Substitutions in an antibody Fv against a Streptomyces DUF3846 protein

The site on this DUF3846 domain-containing protein from Streptomyces posed a problem of mixed chemistry. Acidic and basic side chains lay among hydrophobic strand and loop residues, so a binder had to cover nonpolar surface while accommodating charges of both signs.

Target sequence: MRIMTVTPTDVVYEVHSADATSLTTLQAECGGPVEAISLTADRVMWVHEDGKSLGQPFNRRATAALKAAGRAFPGDWIAGTAVITGRKGPETTSLTDEQLARTYQDLAIR

Starting Fv: VH: QVQLTESGPGLVAPSQSLSITCTVSGFSLTSYHVHWVRQPPGKGLEWLVVIGSNGYKIYNSALKSRLSISKDNSKSQVFLKMNSLQTDDTAMYYCARDRWMRYWGQGTTLTVSS VL: DIELTQSPATLSVTPGDSVSLSCRASQSIDDDVHWYQQKSHESPRLLIKYAATLKSGIPSRFSGSGSGTDFTLSINSVETEDFGMYFCQQNKRGQVTFGGGTKLEIK

The predicted pose of the binder on its target:
């Protein structure tokens, strides 16, 4: 199982484990209870559900990915660490090679 | 705790203007966007407008000529105005937070009648 | 503008029945559909976001499916507290529309 974490300090890394897509892992990466934001039909961004209210820092790469996916309202932004996973209907899935490559493209900003 | 509370005049004559306020607590209007949605008695939900955290606004295109929205971040208040009221503007008016409207106010009733 | 058409307008069932409620978009909206329940004299309550993601605290008898233009809310074994109105909503590109609603009522 593999997922991708992007921090507000511009660190992007993969998490590889048998339970990488578990709620426990997502909560550990985001620092608390999480909410899902669909990027595409097959990829989801997970963030802390109250990150903005907790004063978590602006995540420029996650915000850019949200905007590139066309999922942001004007003025939307991502606070704190974000995690990207695959999705199949209601199921959270491992990132495929194609999804991983696309996610690196979405997070690449200069 | 996140709360939204609507307040308004209750009863207004036709051709007058509506002014209603959404007062929020438990979050900052500089971090979240707020919607207005109305529901005529016994009917469905109609989205009116959203004001973004940075003040950007998107209006229901069918009603845009009659609507305006503003906010005061320091008072935690969002203001909706609607001009040229008619009897079919009679509805429950709600404010709600988030793009998938996770948090809703209790609503305030507007009756437009002679 | 994107129109959402919900059907049927009214669905009369006995508790324990399983039901499906339809929401059809006038153009593709990917998975950007959200479902709400509204009981009598209450504000709407979010059930499902992004077509299939169940909101935390919502019973597992609720599920959503669909992509593109055709979306379904399913309730497996309806309970008495499930009667009320159900609305779908889309918010692609910031323009928000609701469907006309489906009334779920006791037979």
């Amino acid at each position: 199982m593999r997922i991708m974490t992007v921090t507000p300090t511009d660190v992007v890394y993969e998490v590889h484990s048998a339970d990488a897509t578990s709620l426990t892992t997502l909560q550990a990466e985001c620092g608390g209870p999480v909410e899902a934001i669909s990027l595409t039909a097959d990829r989801v961004m997970w963030v802390h559900e109250d990150g903005k209210s907790l004063g978590q820092p602006f995540n420029r790469r996650a915000t850019a990915a949200l905007k590139a996916a066309g999922r942001a309202f004007p003025g939307d932004w991502i606070a704190g660490t974000a995690v990207i996973t695959g999705r199949k209907g209601p199921e959270t899935t491992s990132l495929t090679d194609e999804q991983l490559a696309r996610t690196y493209q979405d997070l690449a900003i200069r | 705790q996140v709360q939204l509370t609507e307040s308004g005049p209750g009863l207004v004559a036709p051709s007058q203007s509506l002014s209603i306020t959404c007062t929020v607590s438990g979050f900052s209007l500089t971090s979240y966007h707020v919607h207005w949605v109305r529901q005529p008695p016994g009917k469905g939900l109609e989205w009116l407008v959203v004001i973004g955290s940075n003040g950007y606004k998107i209006y229901n295109s069918a009603l845009k000529s009659r609507l305006s929205i503003s906010k005061d971040n320091s008072k935690s208040q969002v203001f909706l105005k609607m001009n040229s009221l008619q009897t079919d503007d009679t509805a429950m008016y709600y404010c709600a937070r988030d793009r998938w409207m996770r948090y809703w106010g209790q609503g305030t009733t507007l009756t437009v009648s002679s | 503008d994107i129109e959402l058409t919900q059907s049927p307008a009214t669905l009369s069932v006995t508790p324990g029945d399983s039901v499906s409620l339809s929401c059809r978009a006038s153009q593709s909206i990917d998975d950007d559909v959200h479902w709400y329940q509204q009981k009598s004299h209450e504000s709407p309550r979010l059930l499902i976001k992004y077509a299939a993601t169940l909101k935390s605290g919502i019973p597992s008898r609720f599920s959503g499916s669909g992509s593109g233009t055709d979306f379904t809310l399913s309730i497996n074994s309806v309970e008495t507290e499930d009667f009320g109105m159900y609305f779908c909503q889309q918010n692609k590109r910031g323009q928000v529309t609701f469907g006309g609603g489906t009334k779920l009522e006791i037979k």

Every structure and binding outcome here was computed, and none was measured. Numbering runs sequentially along each chain. Binder residues are marked HC (heavy chain) or LC (light chain), and unmarked residues belong to the target.

Mutant 1. HC Y56H was combined with LC D30E. HC Y56, in CDR-H2, had rested against P74, and LC D30, in CDR-L1, had only grazed R71. With both applied, predicted binding went up, and this mutant became the running best. HC H56 still lay against P74, while LC E30 formed a salt bridge with R71 and LC D32 lost its own. Glutamate's extra methylene may have eased its reach to the arginine, though the pair was not separated.

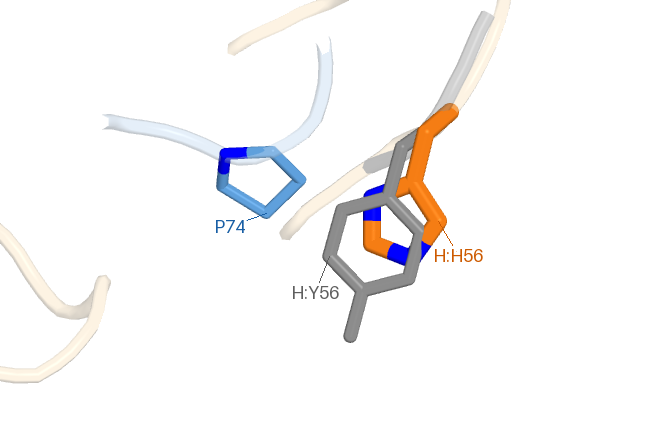
HC Y56H beside P74, with the old side chain gray, the new one orange and target residues blue. Dashes in these pictures mark polar contacts in a single prediction; the discussion ignores those that don't recur across predictions.

Mutant 2. HC H35Q was paired with LC Y50V. HC H35, in CDR-H1, had contacted F73. LC Y50, in CDR-L2, had lain across I37 and S38, with a backbone hydrogen bond to R87. On this prediction, the pair would make binding much weaker. No reliable binding mode emerged. Both substitutions removed a ring from the interface, and either could have been responsible.

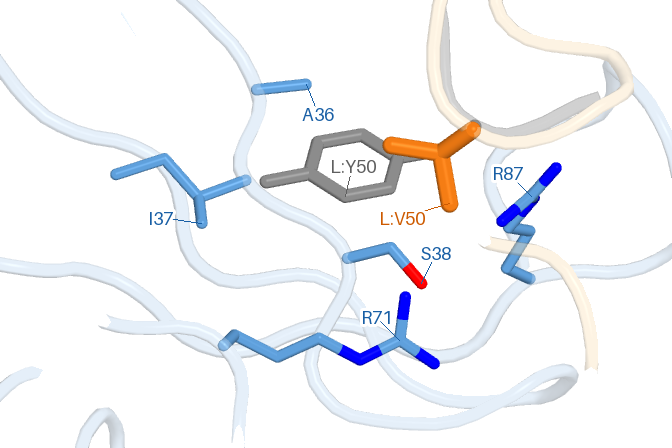
LC Y50V overlaid on the earlier design's pose, with A36, I37, S38, R71 and R87.

Mutant 3. LC D31F and LC K49F replaced charged residues with aromatic ones. LC D31 had hydrogen-bonded to S38 and formed salt bridges with R71 and R87, while framework residue LC K49 had touched A36 and hydrogen-bonded to its backbone. The set fell far below the running best in predicted binding. The complex could not be modelled with confidence. Phenylalanine can supply neither polar interaction, a plausible cause at either position.

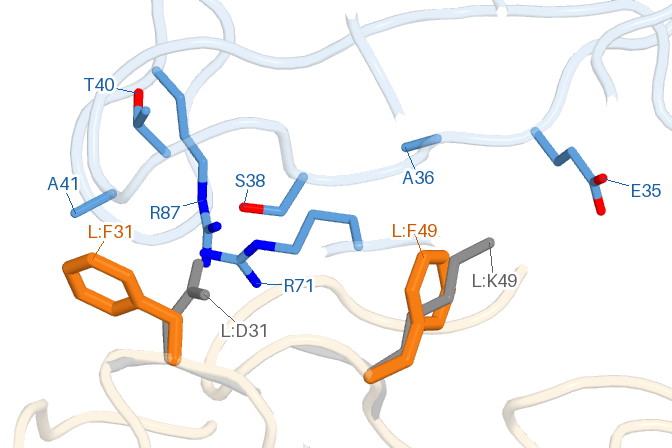
LC D31F and LC K49F overlaid on the earlier design's pose, near A36, S38, R71 and R87.

Mutant 4. LC E30D came with LC D32N. LC E30 had formed a salt bridge with R71, which LC D32 only brushed. With these applied, predicted binding went down. LC N32 hydrogen-bonded to R71, but LC D30 held no steady contact. The HC H35 contact with F73 and the LC K49 hydrogen bond also disappeared. A neutral hydrogen bond may have been poor compensation for the lost ion pair.

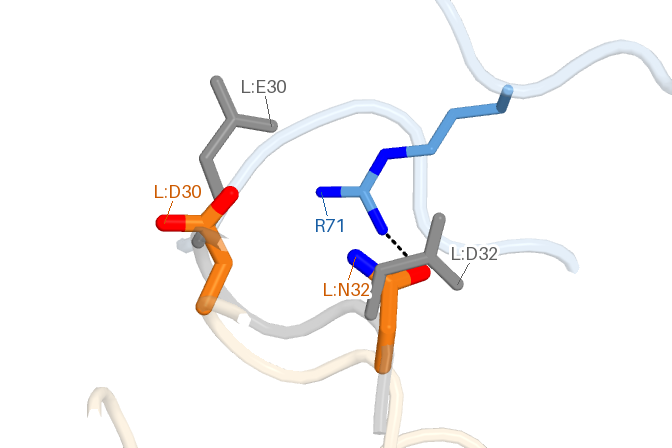
LC E30D and LC D32N beside R71.

Mutant 5. HC W100F and HC Y103H altered CDR-H3. HC W100 had packed against E35 and I37, and HC Y103 had marginal contact with D50. The model suggested that the pair would make binding weaker. HC F100 only skimmed E35, A36 and I37, and HC H103 had no stable partner. HC Y32 gained a hydrogen bond to the S53 backbone, but LC K49 lost hold of A36. The smaller rings probably covered less of the surface.

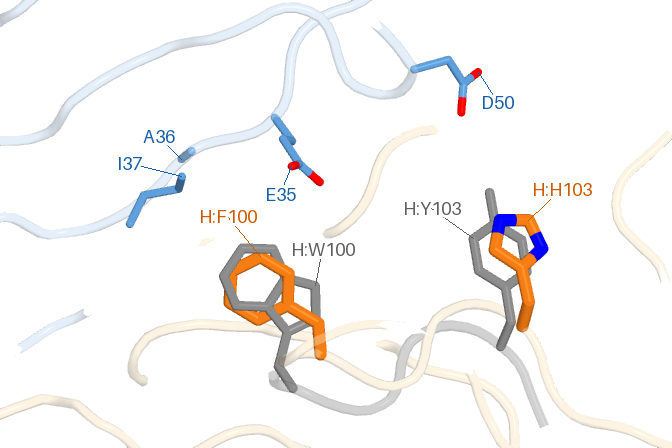
HC W100F and HC Y103H with E35, A36, I37 and D50.

Mutant 6. HC S31E accompanied the reversion HC H56Y. HC S31, in CDR-H1, had leaned on K52 and made a backbone hydrogen bond to it, and HC H56 had touched P74. This set underperformed the running best in predicted binding. Those contacts all persisted, and HC E31 also reached W77, so the contacts did not explain the decline. Together with mutant 1, it hinted at a preference for histidine at HC 56.

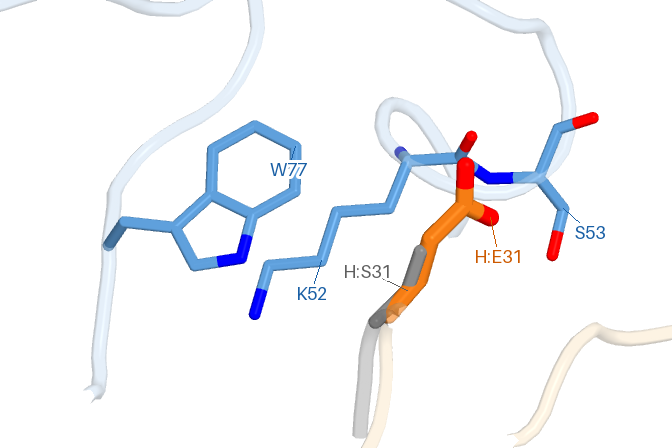
HC S31E with K52, S53 and W77.

Mutant 7. LC Y50V was made alone, replacing the tyrosine that covered I37 and S38 and made a backbone hydrogen bond to R87. Predicted binding dropped sharply. No dependable pose was found, so this substitution was enough to account for mutant 2, leaving the effect of HC H35Q unknown. A short, branched valine presumably could not span the strand as the ring had.

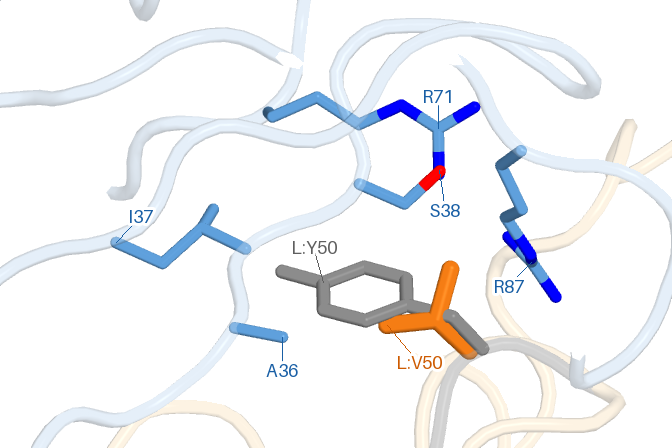
LC Y50V overlaid on the earlier design's pose, near I37, S38 and R87.

Mutant 8. LC D31S was joined to LC Y50L. The aspartate had engaged S38, R71 and R87, and the tyrosine I37, S38 and R87. On this prediction, binding would be much weaker. The binder's placement was uncertain. Serine lacks the charge that suited the arginines, and leucine is hydrophobic but not flat, so both may have contributed.

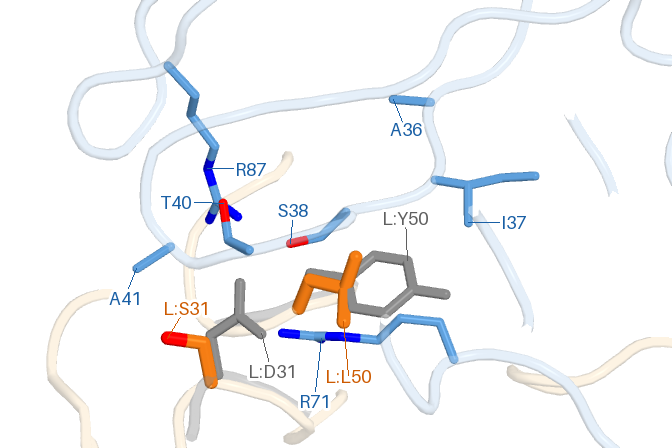
LC D31S and LC Y50L overlaid on the earlier design's pose, near I37, S38, R71 and R87.

Mutant 9. HC S31Y and LC Y50N changed the serine against K52 and the tyrosine against I37 and S38. The set trailed the running best by a wide margin in predicted binding. It yielded no trustworthy complex. Losing the LC Y50 ring was the likely cause, so little could be learned about HC Y31.

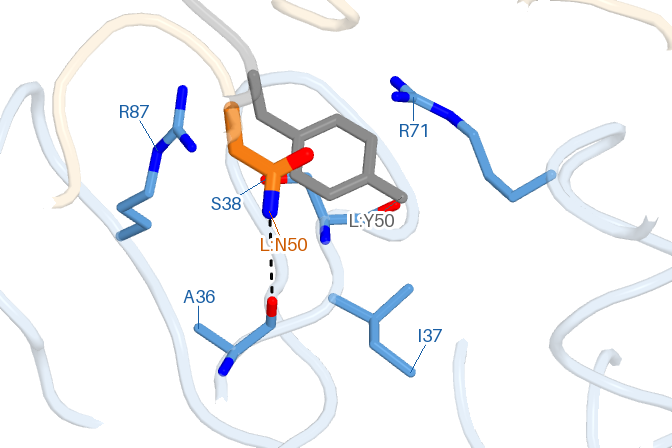
LC Y50N with A36, I37, S38, R71 and R87.

Mutant 10. LC G94F added a side chain in CDR-L3, where glycine had scarcely reached F73. With it applied, predicted binding rose, and this mutant became the running best. LC F94 nestled against R71, A72, F73 and P74, although LC N91 lost contact with F73. The ring probably buried nonpolar loop surface that glycine had left open.

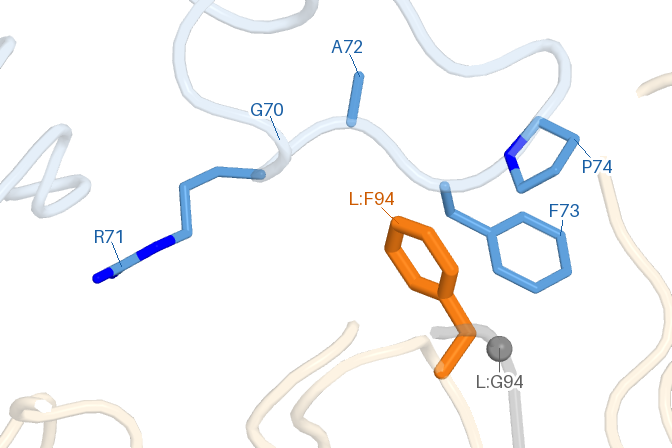
LC G94F beside the loop from G70 to P74.

Mutant 11. LC Y50S and LC F94I replaced the ring on I37 and S38 and the ring on R71 through P74. The pair was predicted to make binding far weaker. No credible pose resulted. Given mutant 7, losing the tyrosine could have sufficed, and isoleucine at LC 94 could not be judged.

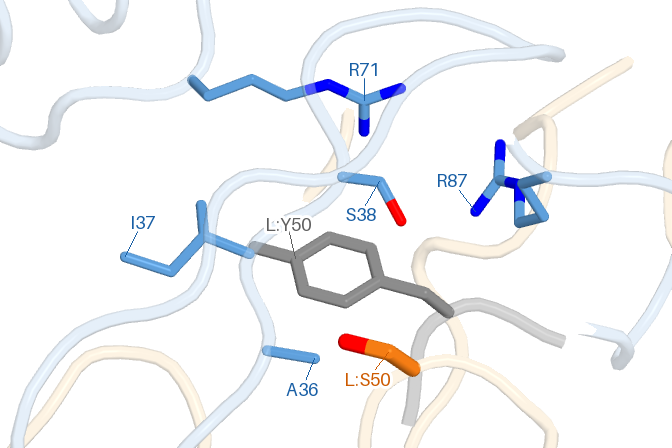
LC Y50S with A36, I37, S38, R71 and R87.

Mutant 12. HC S31W was paired with LC Y50E, again at the contacts with K52 and with I37, S38 and R87. The set greatly underperformed the running best in predicted binding. Its binding mode was unresolved. Glutamate might have complemented R87, but it probably could not replace the ring's packing. The tryptophan's effect stayed unknown.

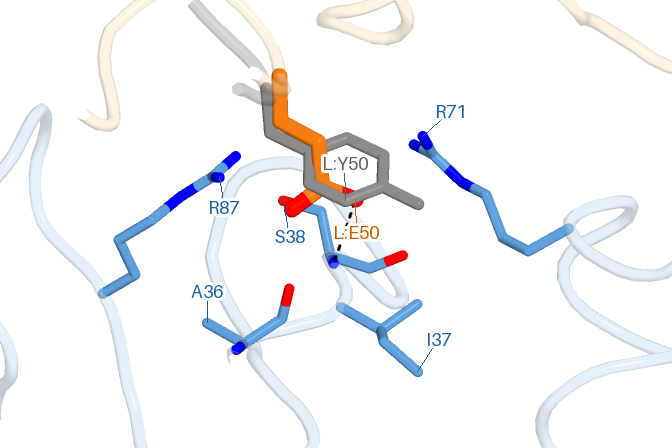
LC Y50E with A36, I37, S38, R71 and R87.

Mutant 13. HC R102H came with LC F94N. HC R102, in CDR-H3, had formed a salt bridge with E35, and LC F94 had covered R71 through P74. With both applied, predicted binding went down. HC H102 made no lasting contact, and LC N94 merely brushed P74. HC H33 picked up D76, while HC V50 left F73. The lost ion pair and the lost aromatic packing were both plausible costs.

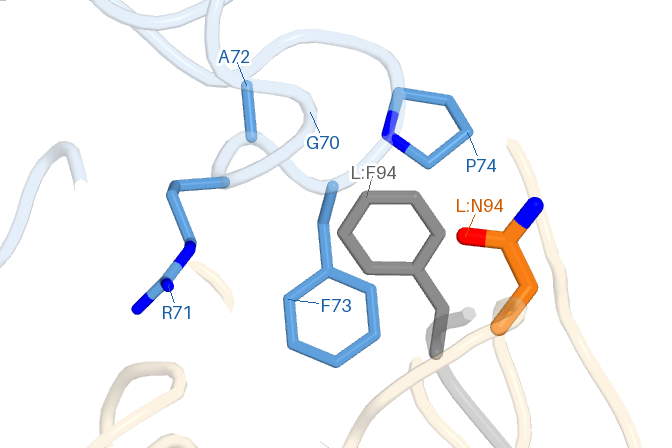
LC F94N beside the loop from G70 to P74.

Mutant 14. HC G52V enlarged a CDR-H2 glycine that had only light contact with F73. On this prediction, it would make binding weaker. HC V52 packed against F73 and HC R99 against R71, but the HC S53 hydrogen bond to the G75 backbone and the HC R99 salt bridge with D76 were lost. The added bulk may have nudged these polar partners apart.

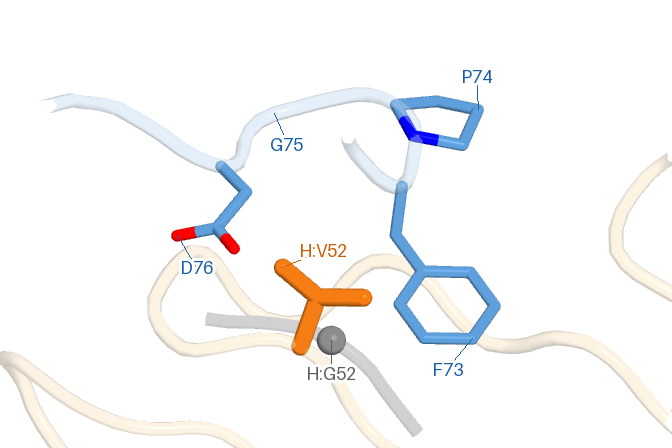
HC G52V with F73, P74, G75 and D76.

Mutant 15. HC I58V was combined with LC Y50R. HC I58, in CDR-H2, had touched F73, and LC Y50 had lain on I37 and S38. The set ranked far below the running best in predicted binding. HC V58 met P74, while LC R50 lay on A36 and V44, its positive charge close to R87. New contacts included an HC R102 salt bridge with D50, but LC D31 lost its bridge to R71 and LC A52 left G89. Repulsion probably compounded the loss of the ring.

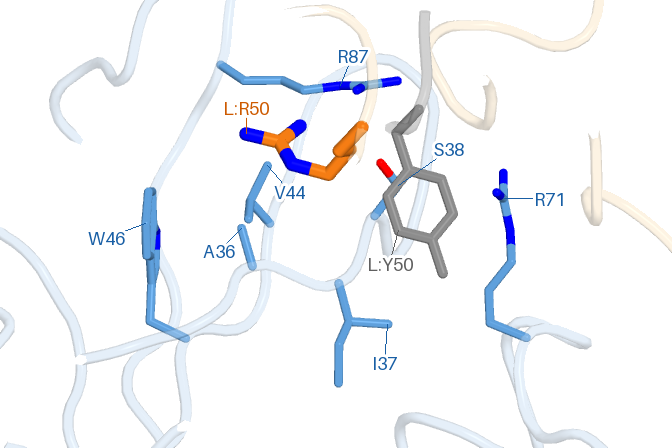
LC Y50R with A36, I37, S38, V44, W46, R71 and R87.

Mutant 16. LC D32L was paired with LC T53F. LC D32 by then had no steady contact, and LC T53, in CDR-L2, only grazed A36 and R87. With both applied, predicted binding went up greatly, and this mutant became the running best. LC L32 packed against R71, and LC F53 against A36, V44, W46, R87 and P90. The ring seemed to fill a largely hydrophobic patch, and leucine may have suited the arginine's aliphatic stem, but their shares were not separated.

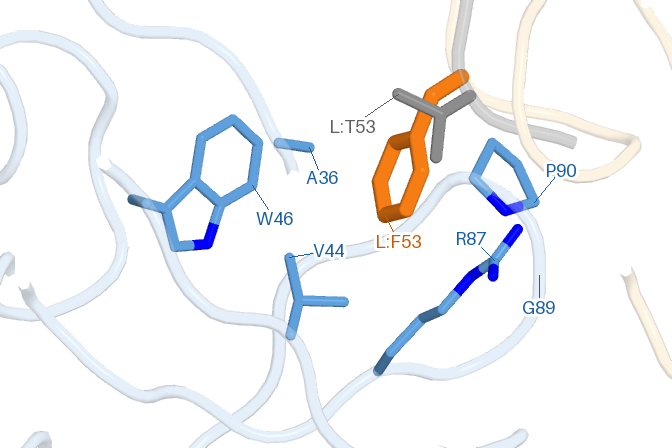
LC T53F with A36, V44, W46, R87, G89 and P90.

Mutant 16 was the best overall, carrying HC Y56H with LC D30E, D32L, T53F and G94F. Its interface was modelled with confidence, and its predicted binding was far better than that of the starting Fv.

Final Fv: VH: QVQLTESGPGLVAPSQSLSITCTVSGFSLTSYHVHWVRQPPGKGLEWLVVIGSNGHKIYNSALKSRLSISKDNSKSQVFLKMNSLQTDDTAMYYCARDRWMRYWGQGTTLTVSS VL: DIELTQSPATLSVTPGDSVSLSCRASQSIEDLVHWYQQKSHESPRLLIKYAAFLKSGIPSRFSGSGSGTDFTLSINSVETEDFGMYFCQQNKRFQVTFGGGTKLEIK

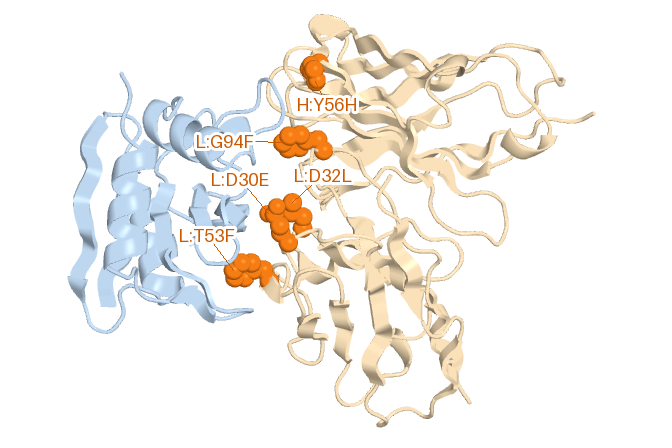
The whole final complex, with the target pale blue, the binder pale orange and side chains that differ from the start as orange spheres.

The predictions favored aromatic cover on the target's nonpolar surfaces: LC Y50 over I37 and S38, LC F94 on the loop around F73, and LC F53 by V44 and W46, the last introduced together with LC L32 against R71. They also favored complementary charges, with LC E30 and LC D31 facing R71, LC D31 also facing R87, HC R102 facing E35 and HC R99 facing D76. HC W100, HC H56 and LC K49 appeared worth keeping, although the evidence for these and for the charges came from combined substitutions or modelled contacts.

The clearest thing to avoid was replacing LC Y50, since every mutant that did so had far weaker predicted binding, though no other aromatic residue was tried there. The predictions also argued against valine in place of HC G52 and, less directly, against positive charge beside R87 or removing the acid at LC 31.